The starting design is an antibody Fv that sits across strands and adjoining loops of its target, a lactococcin 972 family bacteriocin from Erysipelothrix. All structures here, and all verdicts on binding, are computed rather than measured.

Target sequence: MKKNVIISCLLLTMMTGHISADSGWYNEGWSNIDFAGKACNSKTTVYSPNYEYIRTWVKMGNRRHTNTKYFPNEGDSVHTWIVGRFDQTCEYGVDADD

Starting design: VH: EVQLVQSGAEVKKPGESLKISCKGSGYTFTNYFIGWVRQMPGKGLEWMGIIKPSRGRTRYSPSFQGQVTISADKSISTAYLQWSSLKASDTAMYYCARFDNDDQKYDFWGQGTLVTVSS VL: DIQMTQSPSSLSASVGDRVTITCRASQSIEDKVNWYQQKPGKAPKLLIYAASKLQSGVPSRFSGSGSGTDFTLTISSLQPEDFATYYCQQVYTLPFTFGQGTKVEVK

Predicted complex (target, then binder):
Amino acid sequence: MKKNVIISCLLLTMMTGHISADSGWYNEGWSNIDFAGKACNSKTTVYSPNYEYIRTWVKMGNRRHTNTKYFPNEGDSVHTWIVGRFDQTCEYGVDADD
Amino acid sequence: EVQLVQSGAEVKKPGESLKISCKGSGYTFTNYFIGWVRQMPGKGLEWMGIIKPSRGRTRYSPSFQGQVTISADKSISTAYLQWSSLKASDTAMYYCARFDNDDQKYDFWGQGTLVTVSS
Amino acid sequence: DIQMTQSPSSLSASVGDRVTITCRASQSIEDKVNWYQQKPGKAPKLLIYAASKLQSGVPSRFSGSGSGTDFTLTISSLQPEDFATYYCQQVYTLPFTFGQGTKVEVK
């Protein structure tokens, strides 16, 4: 008689967060680590209506990725992310021009 | 369906003023930007500038700063491109295009407005 | 300002050919490149955005690749309706500059 064994993989998700702010914006940086790898995230929320653009960025090793909102409204947000190896460091930040 | 409908072709003389229009329909006009693009006869595309209609914010290419005015009337979902004094070198096709600020793409284009400036 | 340089300026091809058009940015623009097709007397049409994402309704024979400064538009098997002029555009930083265009002509 054959045994049928269903093996469920437990996905272990680890989250770490980092917050930074300026007078006109607020940024949340976080990462998720699981068996498949690491995702570095950056999300910037705008409080000033005066920016020509707000650009959220992440850096993972030598790779950098951005997302930009031009002429943002107060309360707008912009988010970007990179996926890589779990042993790579995430860096997060904001570029803004008013 | 999303449409950008531009005003009709214009034949003008140097020194005359002109205001051409681009009317958006089938979407929430104030959720997108409108860009203007020039194409001189037999030439490529030139980015002229962009407007955020909800707030009237504009940015021009340096080549067009002070040469044209970009404006919008959000109450009628219309963007404008205007010259105070046309030159023969302004003879071109002018396109408006909708800019999606989430994907950074010009996904819908007007049919173009041909402007001819000759003495 | 970021300059976009397309290559070649024109090419001749036959139906069924694989066509490759390149675009080079004067500085890194990550993946912030769009590709457009323009037929004579018509408005430009968006094909590819974010360097490699296919716009809705565009045939899968069109593809884009690249990041940083070097970008490629590929037509895997040229069709009769693909004879047109193609433009790249950077959307990393205002002003959103275009390449000078590449005309794809019948051989």

Residues are numbered sequentially along each chain, not by an antibody scheme. The heavy-chain loops meet target Pro49, Glu52 and the stretch from Thr68 to Asn73. The first light-chain loop lies along the target strand bearing Arg64, His65 and Thr66, while the third reaches target Glu52, Arg55, Arg64 and Tyr70.

The first candidate, heavy-chain K52N, is predicted to bind more weakly than the starting design. Lys52, in CDR-H2, packs against target Phe71 and hydrogen-bonds to its backbone and to target Asn73. Asparagine keeps the Phe71 contacts but loses Asn73, probably because it is too short to span both. Lysine stays.

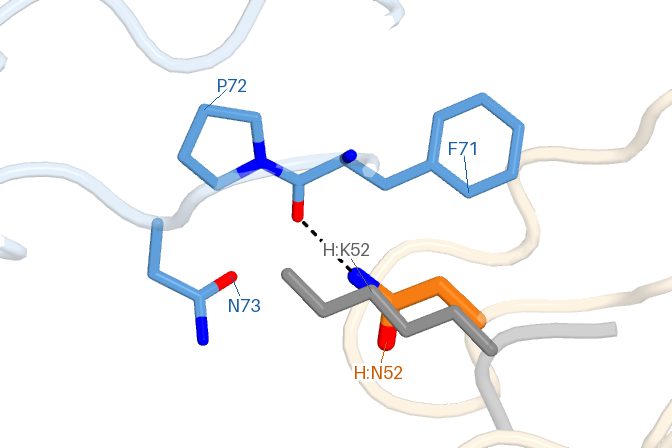
Heavy-chain K52N is shown with the old side chain in gray, the new in orange, and target Phe71, Pro72 and Asn73 in blue. Only one of the repeated predictions is pictured each time, with dashes for its possible hydrogen bonds; the text goes by what most predictions agree on, which may be fewer bonds.

Next to the best design so far, light-chain F96Y is expected to bind far worse. Phe96, in CDR-L3, rests against target Tyr70. The candidate cannot be placed reliably on the target, so its contacts are unknown, but the added hydroxyl may find neither room nor a polar partner there.

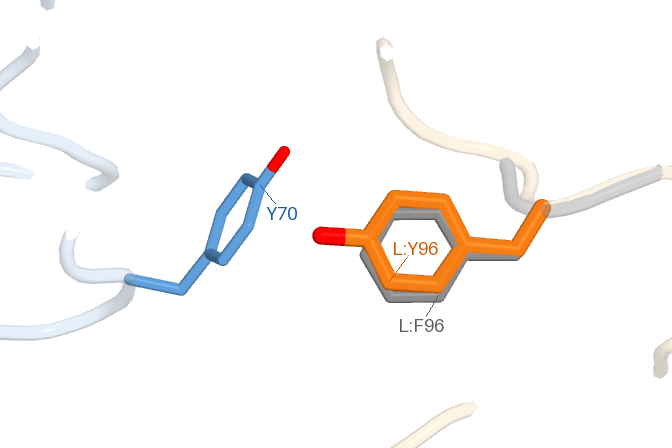
Light-chain F96Y is laid onto the earlier design's pose beside target Tyr70.

Light-chain D31T brings a predicted loss of affinity. Asp31, in CDR-L1, hydrogen-bonds to target His65, and with threonine the modelled complex becomes uncertain. A neutral, branched side chain may be a poorer partner for the histidine than a carboxylate.

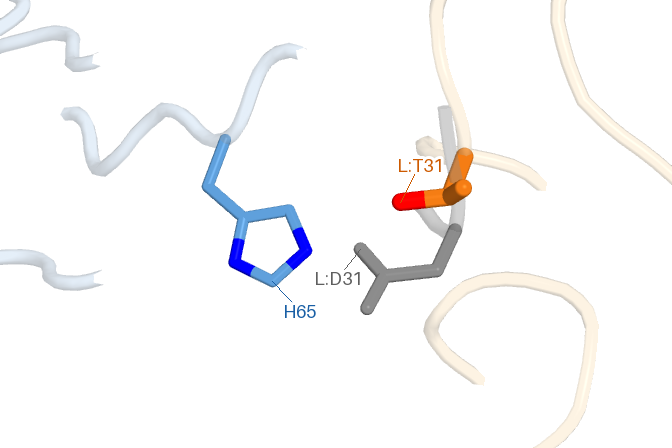
Light-chain D31T is shown with target His65.

For light-chain Y92S, the computed affinity declines. Tyr92, in CDR-L3, hydrogen-bonds through its backbone to target Arg55 and Tyr70, and through its side chain to target Arg64. Serine is presumably too short to reach Arg64, though the candidate gives no dependable structure to confirm this. The mutation is set aside.

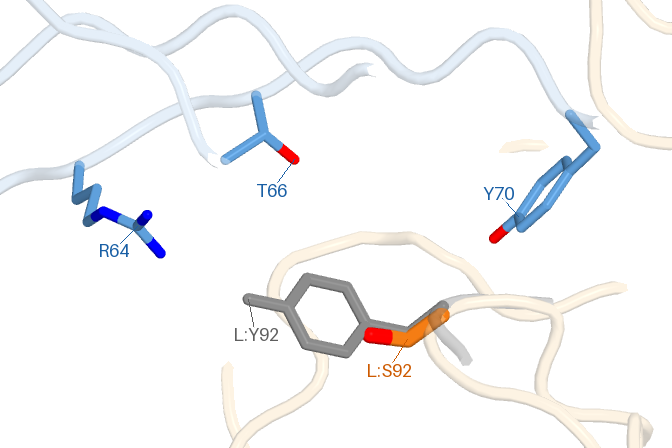
Light-chain Y92S is laid onto the earlier design's pose near target Arg64, Thr66 and Tyr70.

For heavy-chain R59Q combined with light-chain E30L and V91L, binding is expected to fall. Heavy-chain Arg59, in CDR-H2, forms a salt bridge with target Glu52, as does light-chain Glu30, in CDR-L1, with target Arg64. Light-chain Val91, in CDR-L3, only grazes target Tyr70. Removing the charge pairs is a plausible cost, but the new arrangement is uncertain and no single mutation can be blamed.

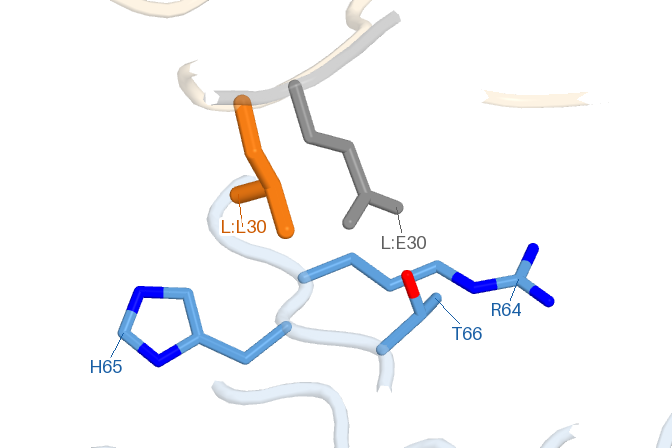
Light-chain E30L is shown with target Arg64, His65 and Thr66.

Light-chain E30K, compared with the best design so far, produces much looser predicted binding. Besides pairing with target Arg64, Glu30 lies against target His65 and Thr66 and hydrogen-bonds to the backbone and side chain of the latter. The candidate has no well-defined placement. Lysine cannot accept hydrogen bonds and would bring a positive charge toward the arginine, which likely accounts for the loss.

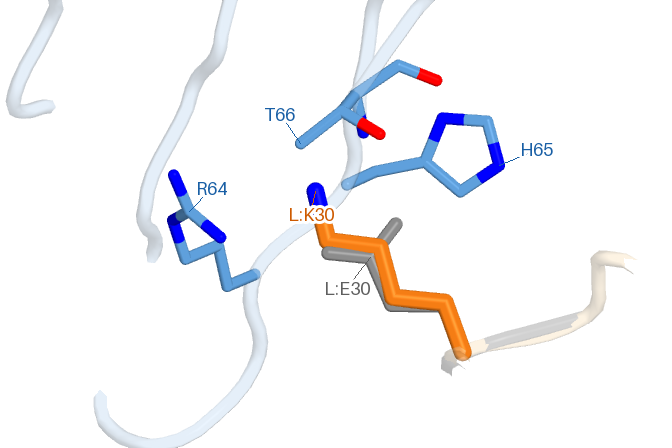
Light-chain E30K is laid onto the earlier design's pose beside target Arg64, His65 and Thr66.

The light-chain T93I candidate and the best design so far are predicted to bind about the same. At this CDR-L3 position, threonine and isoleucine alike only brush target Arg55 and Tyr70. Heavy-chain Arg57 gains a hydrogen bond to the backbone of target Tyr51, without evident benefit. The starting design remains in place.

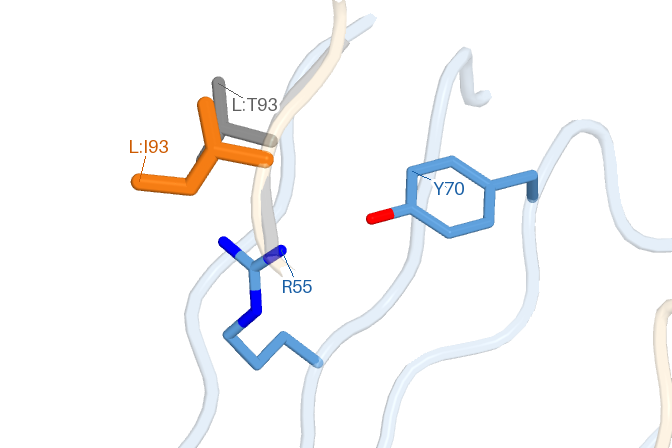
Light-chain T93I is shown with target Arg55 and Tyr70.

Next to that design, light-chain T93G is expected to bind better. Glycine makes as little contact with target Arg55 and Tyr70 as threonine does. The bond from heavy-chain Arg57 to target Tyr51 appears again, but it also accompanies isoleucine, so the contacts do not explain the gain. Perhaps a smaller residue lets the loop settle more easily. T93G is carried forward.

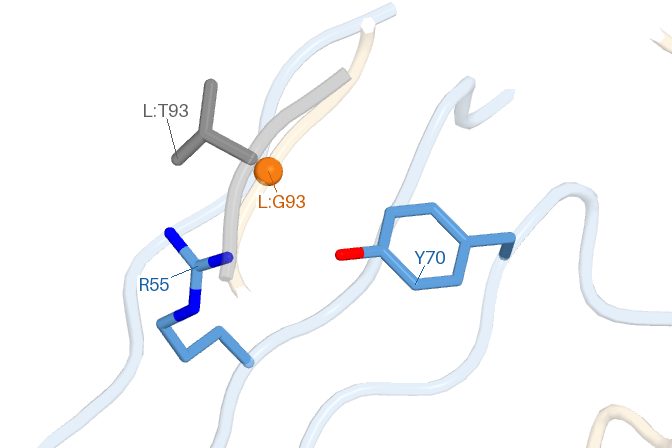
Light-chain T93G is shown with target Arg55 and Tyr70.

Light-chain K32H brings a large predicted loss of affinity. Lys32, in CDR-L1, hydrogen-bonds to the backbone of target Thr66, whereas the histidine candidate finds no convincing fit. Histidine is shorter, stiffer and mostly neutral, and probably cannot present a donor at the same spot. Lysine is retained.

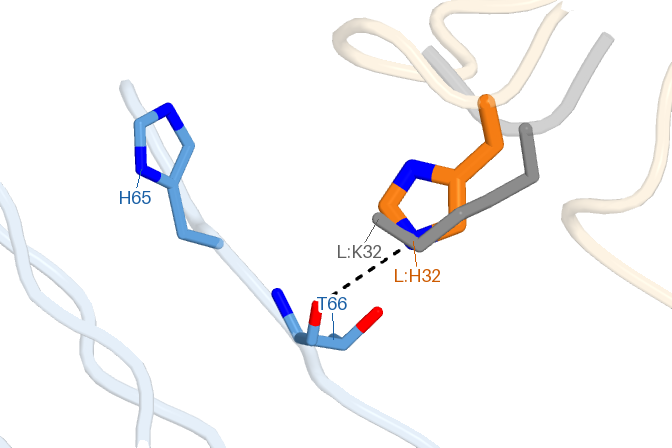
Light-chain K32H is shown with target His65 and Thr66.

For light-chain D31N, the computed affinity declines sharply. In the best design so far, Asp31 makes only marginal contact with target His65, and the candidate's position is unresolved, so the contacts hardly explain a loss this large. Asparagine keeps roughly the shape of aspartate but, like threonine, lacks its charge, which suggests that the charge matters. Aspartate stays.

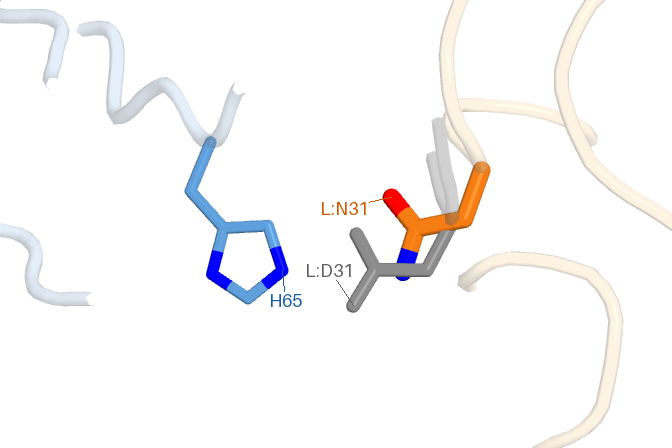
Light-chain D31N is shown with target His65.

For light-chain L94F, binding is expected to rise. Leu94, in CDR-L3, packs against target Glu52 and Tyr70. Phenylalanine keeps those contacts and also reaches target Phe71, so its broad ring appears to suit the neighboring aromatic residues better. L94F joins T93G in the best design so far.

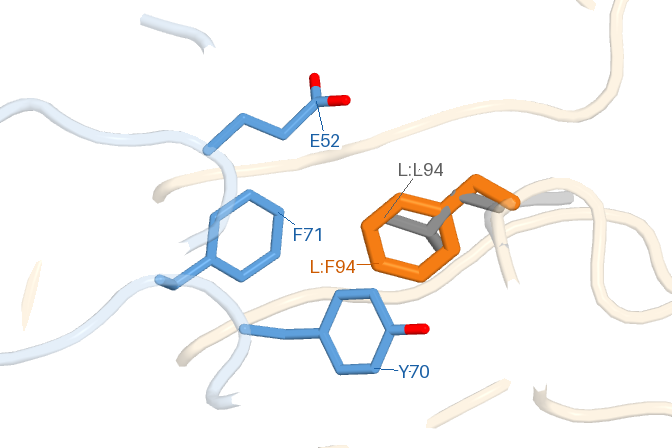
Light-chain L94F is shown with target Glu52, Tyr70 and Phe71.

Heavy-chain F33S and Q104N together with light-chain Y92S produce tighter predicted binding than the best design so far. Heavy-chain Phe33, in CDR-H1, lies against target Tyr70 and Phe71, whereas serine just skims Phe71. In CDR-H3, Asn104 preserves glutamine's hydrogen bond to the backbone of target Thr68 and its packing against Tyr70. Light-chain Ser92 keeps the backbone bonds to target Arg55 and Tyr70 but gives up Arg64.

Elsewhere, heavy-chain Arg55 gains a hydrogen bond to target Asn50, and the backbone of light-chain Gly93 bonds to target Tyr70, while heavy-chain Asn101 stops packing against that tyrosine. The smaller side chains may let the interface reseat, but no mutation can be credited individually, and Y92S alone is unfavorable in the starting design. All three are carried forward.

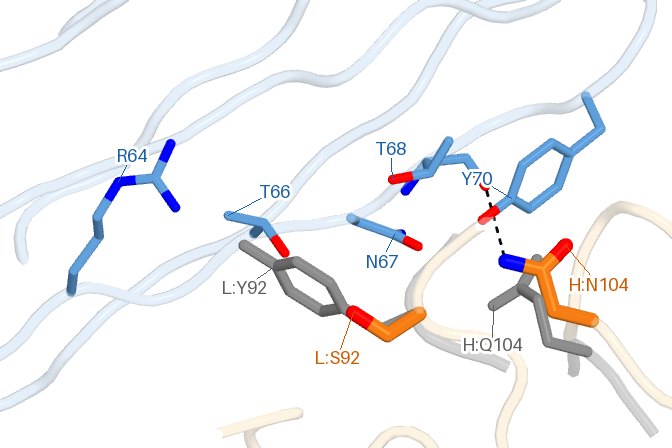
Light-chain Y92S and heavy-chain Q104N are shown with target Arg64, Thr66, Asn67, Thr68 and Tyr70.

The heavy-chain N101D candidate is predicted to bind about as well as the best design so far. Asn101, in CDR-H3, packs against target Lys69 and hydrogen-bonds to the backbone of target Tyr70. Aspartate keeps the packing and trades the hydrogen bond for a salt bridge with Lys69, but comes close to the like charge of target Asp76. Heavy-chain Ser54 also replaces Lys52 as the partner of target Asn73. Gains and costs seem to cancel, and the mutation is not adopted.

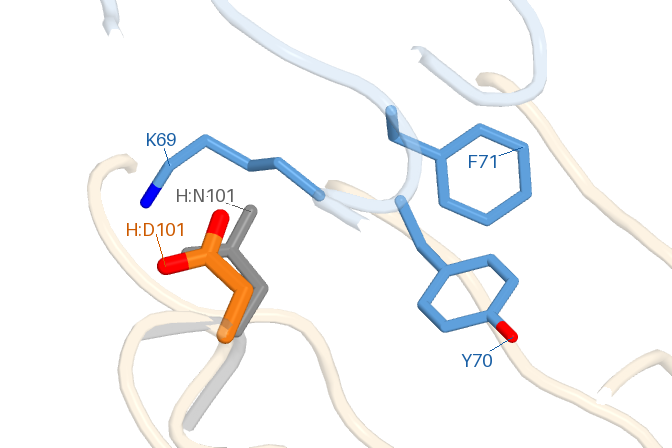
Heavy-chain N101D is shown with target Lys69, Tyr70 and Phe71.

Next to the best design so far, a candidate with heavy-chain S54L and light-chain G93K and F94I is expected to bind far worse. Heavy-chain Ser54, in CDR-H2, lightly touches target Asn73, while leucine makes no consistent contact. Light-chain Lys93 lacks glycine's backbone bond to target Tyr70. Light-chain Ile94 packs against Tyr70 and forms a backbone bond to it, but loses target Glu52 and Phe71.

The disturbance extends to CDR-H3, where Phe99 and Asn104 lose their packing against target Tyr70, Asn104 loses its bond to target Thr68, and Asp102 approaches the like charge of target Asp76. A new backbone bond from heavy-chain Asn31 to target Asn73 evidently does not compensate. Poorer packing around the target's aromatic pair is a likely cause, though the mutations cannot be separated. None is kept.

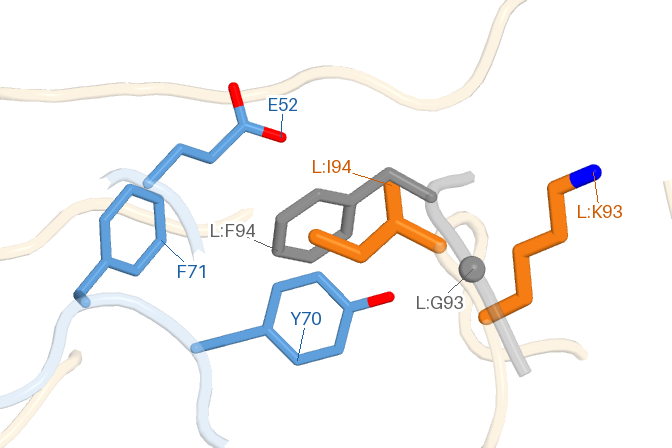
Light-chain F94I and G93K are shown with target Glu52, Tyr70 and Phe71.

Light-chain G93S leaves predicted affinity about level. Glycine's backbone hydrogen bond to target Tyr70 gives way to a glancing contact. This suggests that the bond is dispensable and that a small side chain fits here. Glycine stays.

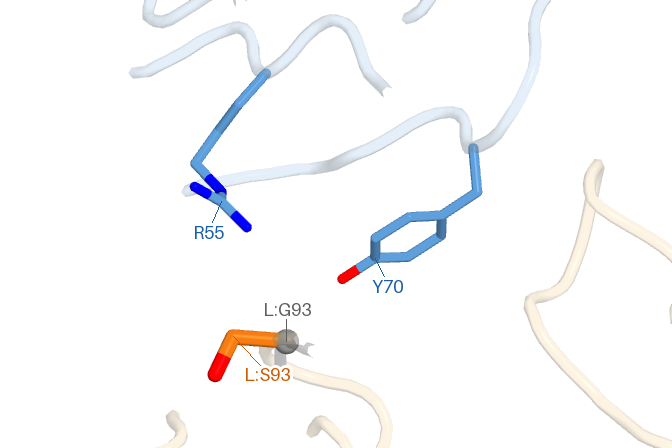
Light-chain G93S is shown with target Arg55 and Tyr70.

For the light-chain reversion S92Y, the computed affinity holds roughly steady. Either residue bonds through its backbone to target Arg55 and Tyr70, and tyrosine does not recover its earlier bond to target Arg64. Its value therefore seems to depend on the surrounding design, and the gain from the triple mutation containing Y92S probably owes more to the heavy-chain pair. Serine is retained.

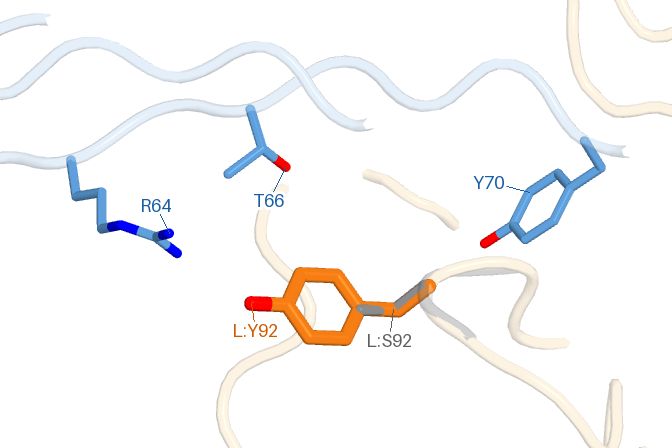
Light-chain S92Y is shown with target Arg64, Thr66 and Tyr70.

The best design overall carries heavy-chain F33S and Q104N and light-chain Y92S, T93G and L94F. It is predicted to bind far better than the starting design, and its interface is modelled with confidence.

Final design: VH: EVQLVQSGAEVKKPGESLKISCKGSGYTFTNYSIGWVRQMPGKGLEWMGIIKPSRGRTRYSPSFQGQVTISADKSISTAYLQWSSLKASDTAMYYCARFDNDDNKYDFWGQGTLVTVSS VL: DIQMTQSPSSLSASVGDRVTITCRASQSIEDKVNWYQQKPGKAPKLLIYAASKLQSGVPSRFSGSGSGTDFTLTISSLQPEDFATYYCQQVSGFPFTFGQGTKVEVK

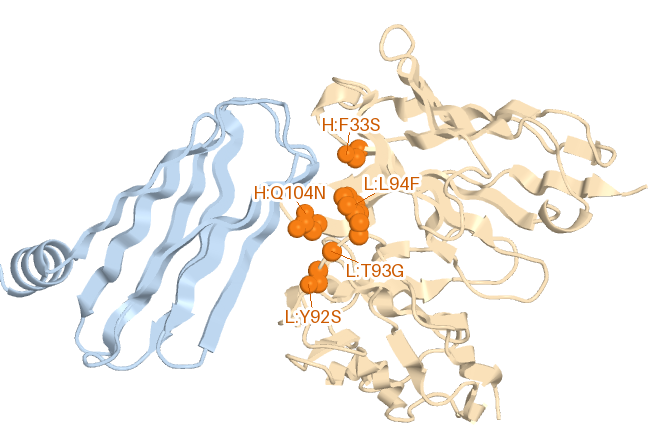
The whole final complex is shown with the target in pale blue, the binder in pale orange, and the side chains that differ from the start as orange spheres.

The predictions favor a binder that surrounds target Tyr70 and Phe71 with well-fitted nonpolar groups. Light-chain Phe94 spans both rings, light-chain Phe96 and heavy-chain Phe99 meet Tyr70, and heavy-chain Ile50 meets Phe71. Light-chain positions 91 to 93 engage the target through their backbone, with glycine or serine suitable at 93 and, in the final setting, serine or tyrosine at 92. Bulk is not needed everywhere, since the smaller heavy-chain Ser33 and Asn104 are favored in combination.

Around this core, the predictions favor complementary charges and hydrogen-bond donors with enough reach. Light-chain Glu30, Asp31 and Lys32 hold the target strand from Arg64 to Thr66, and heavy-chain Lys52 links target Phe71 and Asn73. Heavy-chain Arg59 and Asp102 pair with target Glu52 and Lys69, although neither is tested alone. The changes to avoid are a positive charge at light-chain 30, a neutral residue at light-chain 31, a shorter substitute for either lysine, and a hydroxyl on the ring at light-chain 96. Combinations that remove salt bridges or thin the packing around the target's aromatic pair are also predicted to weaken binding.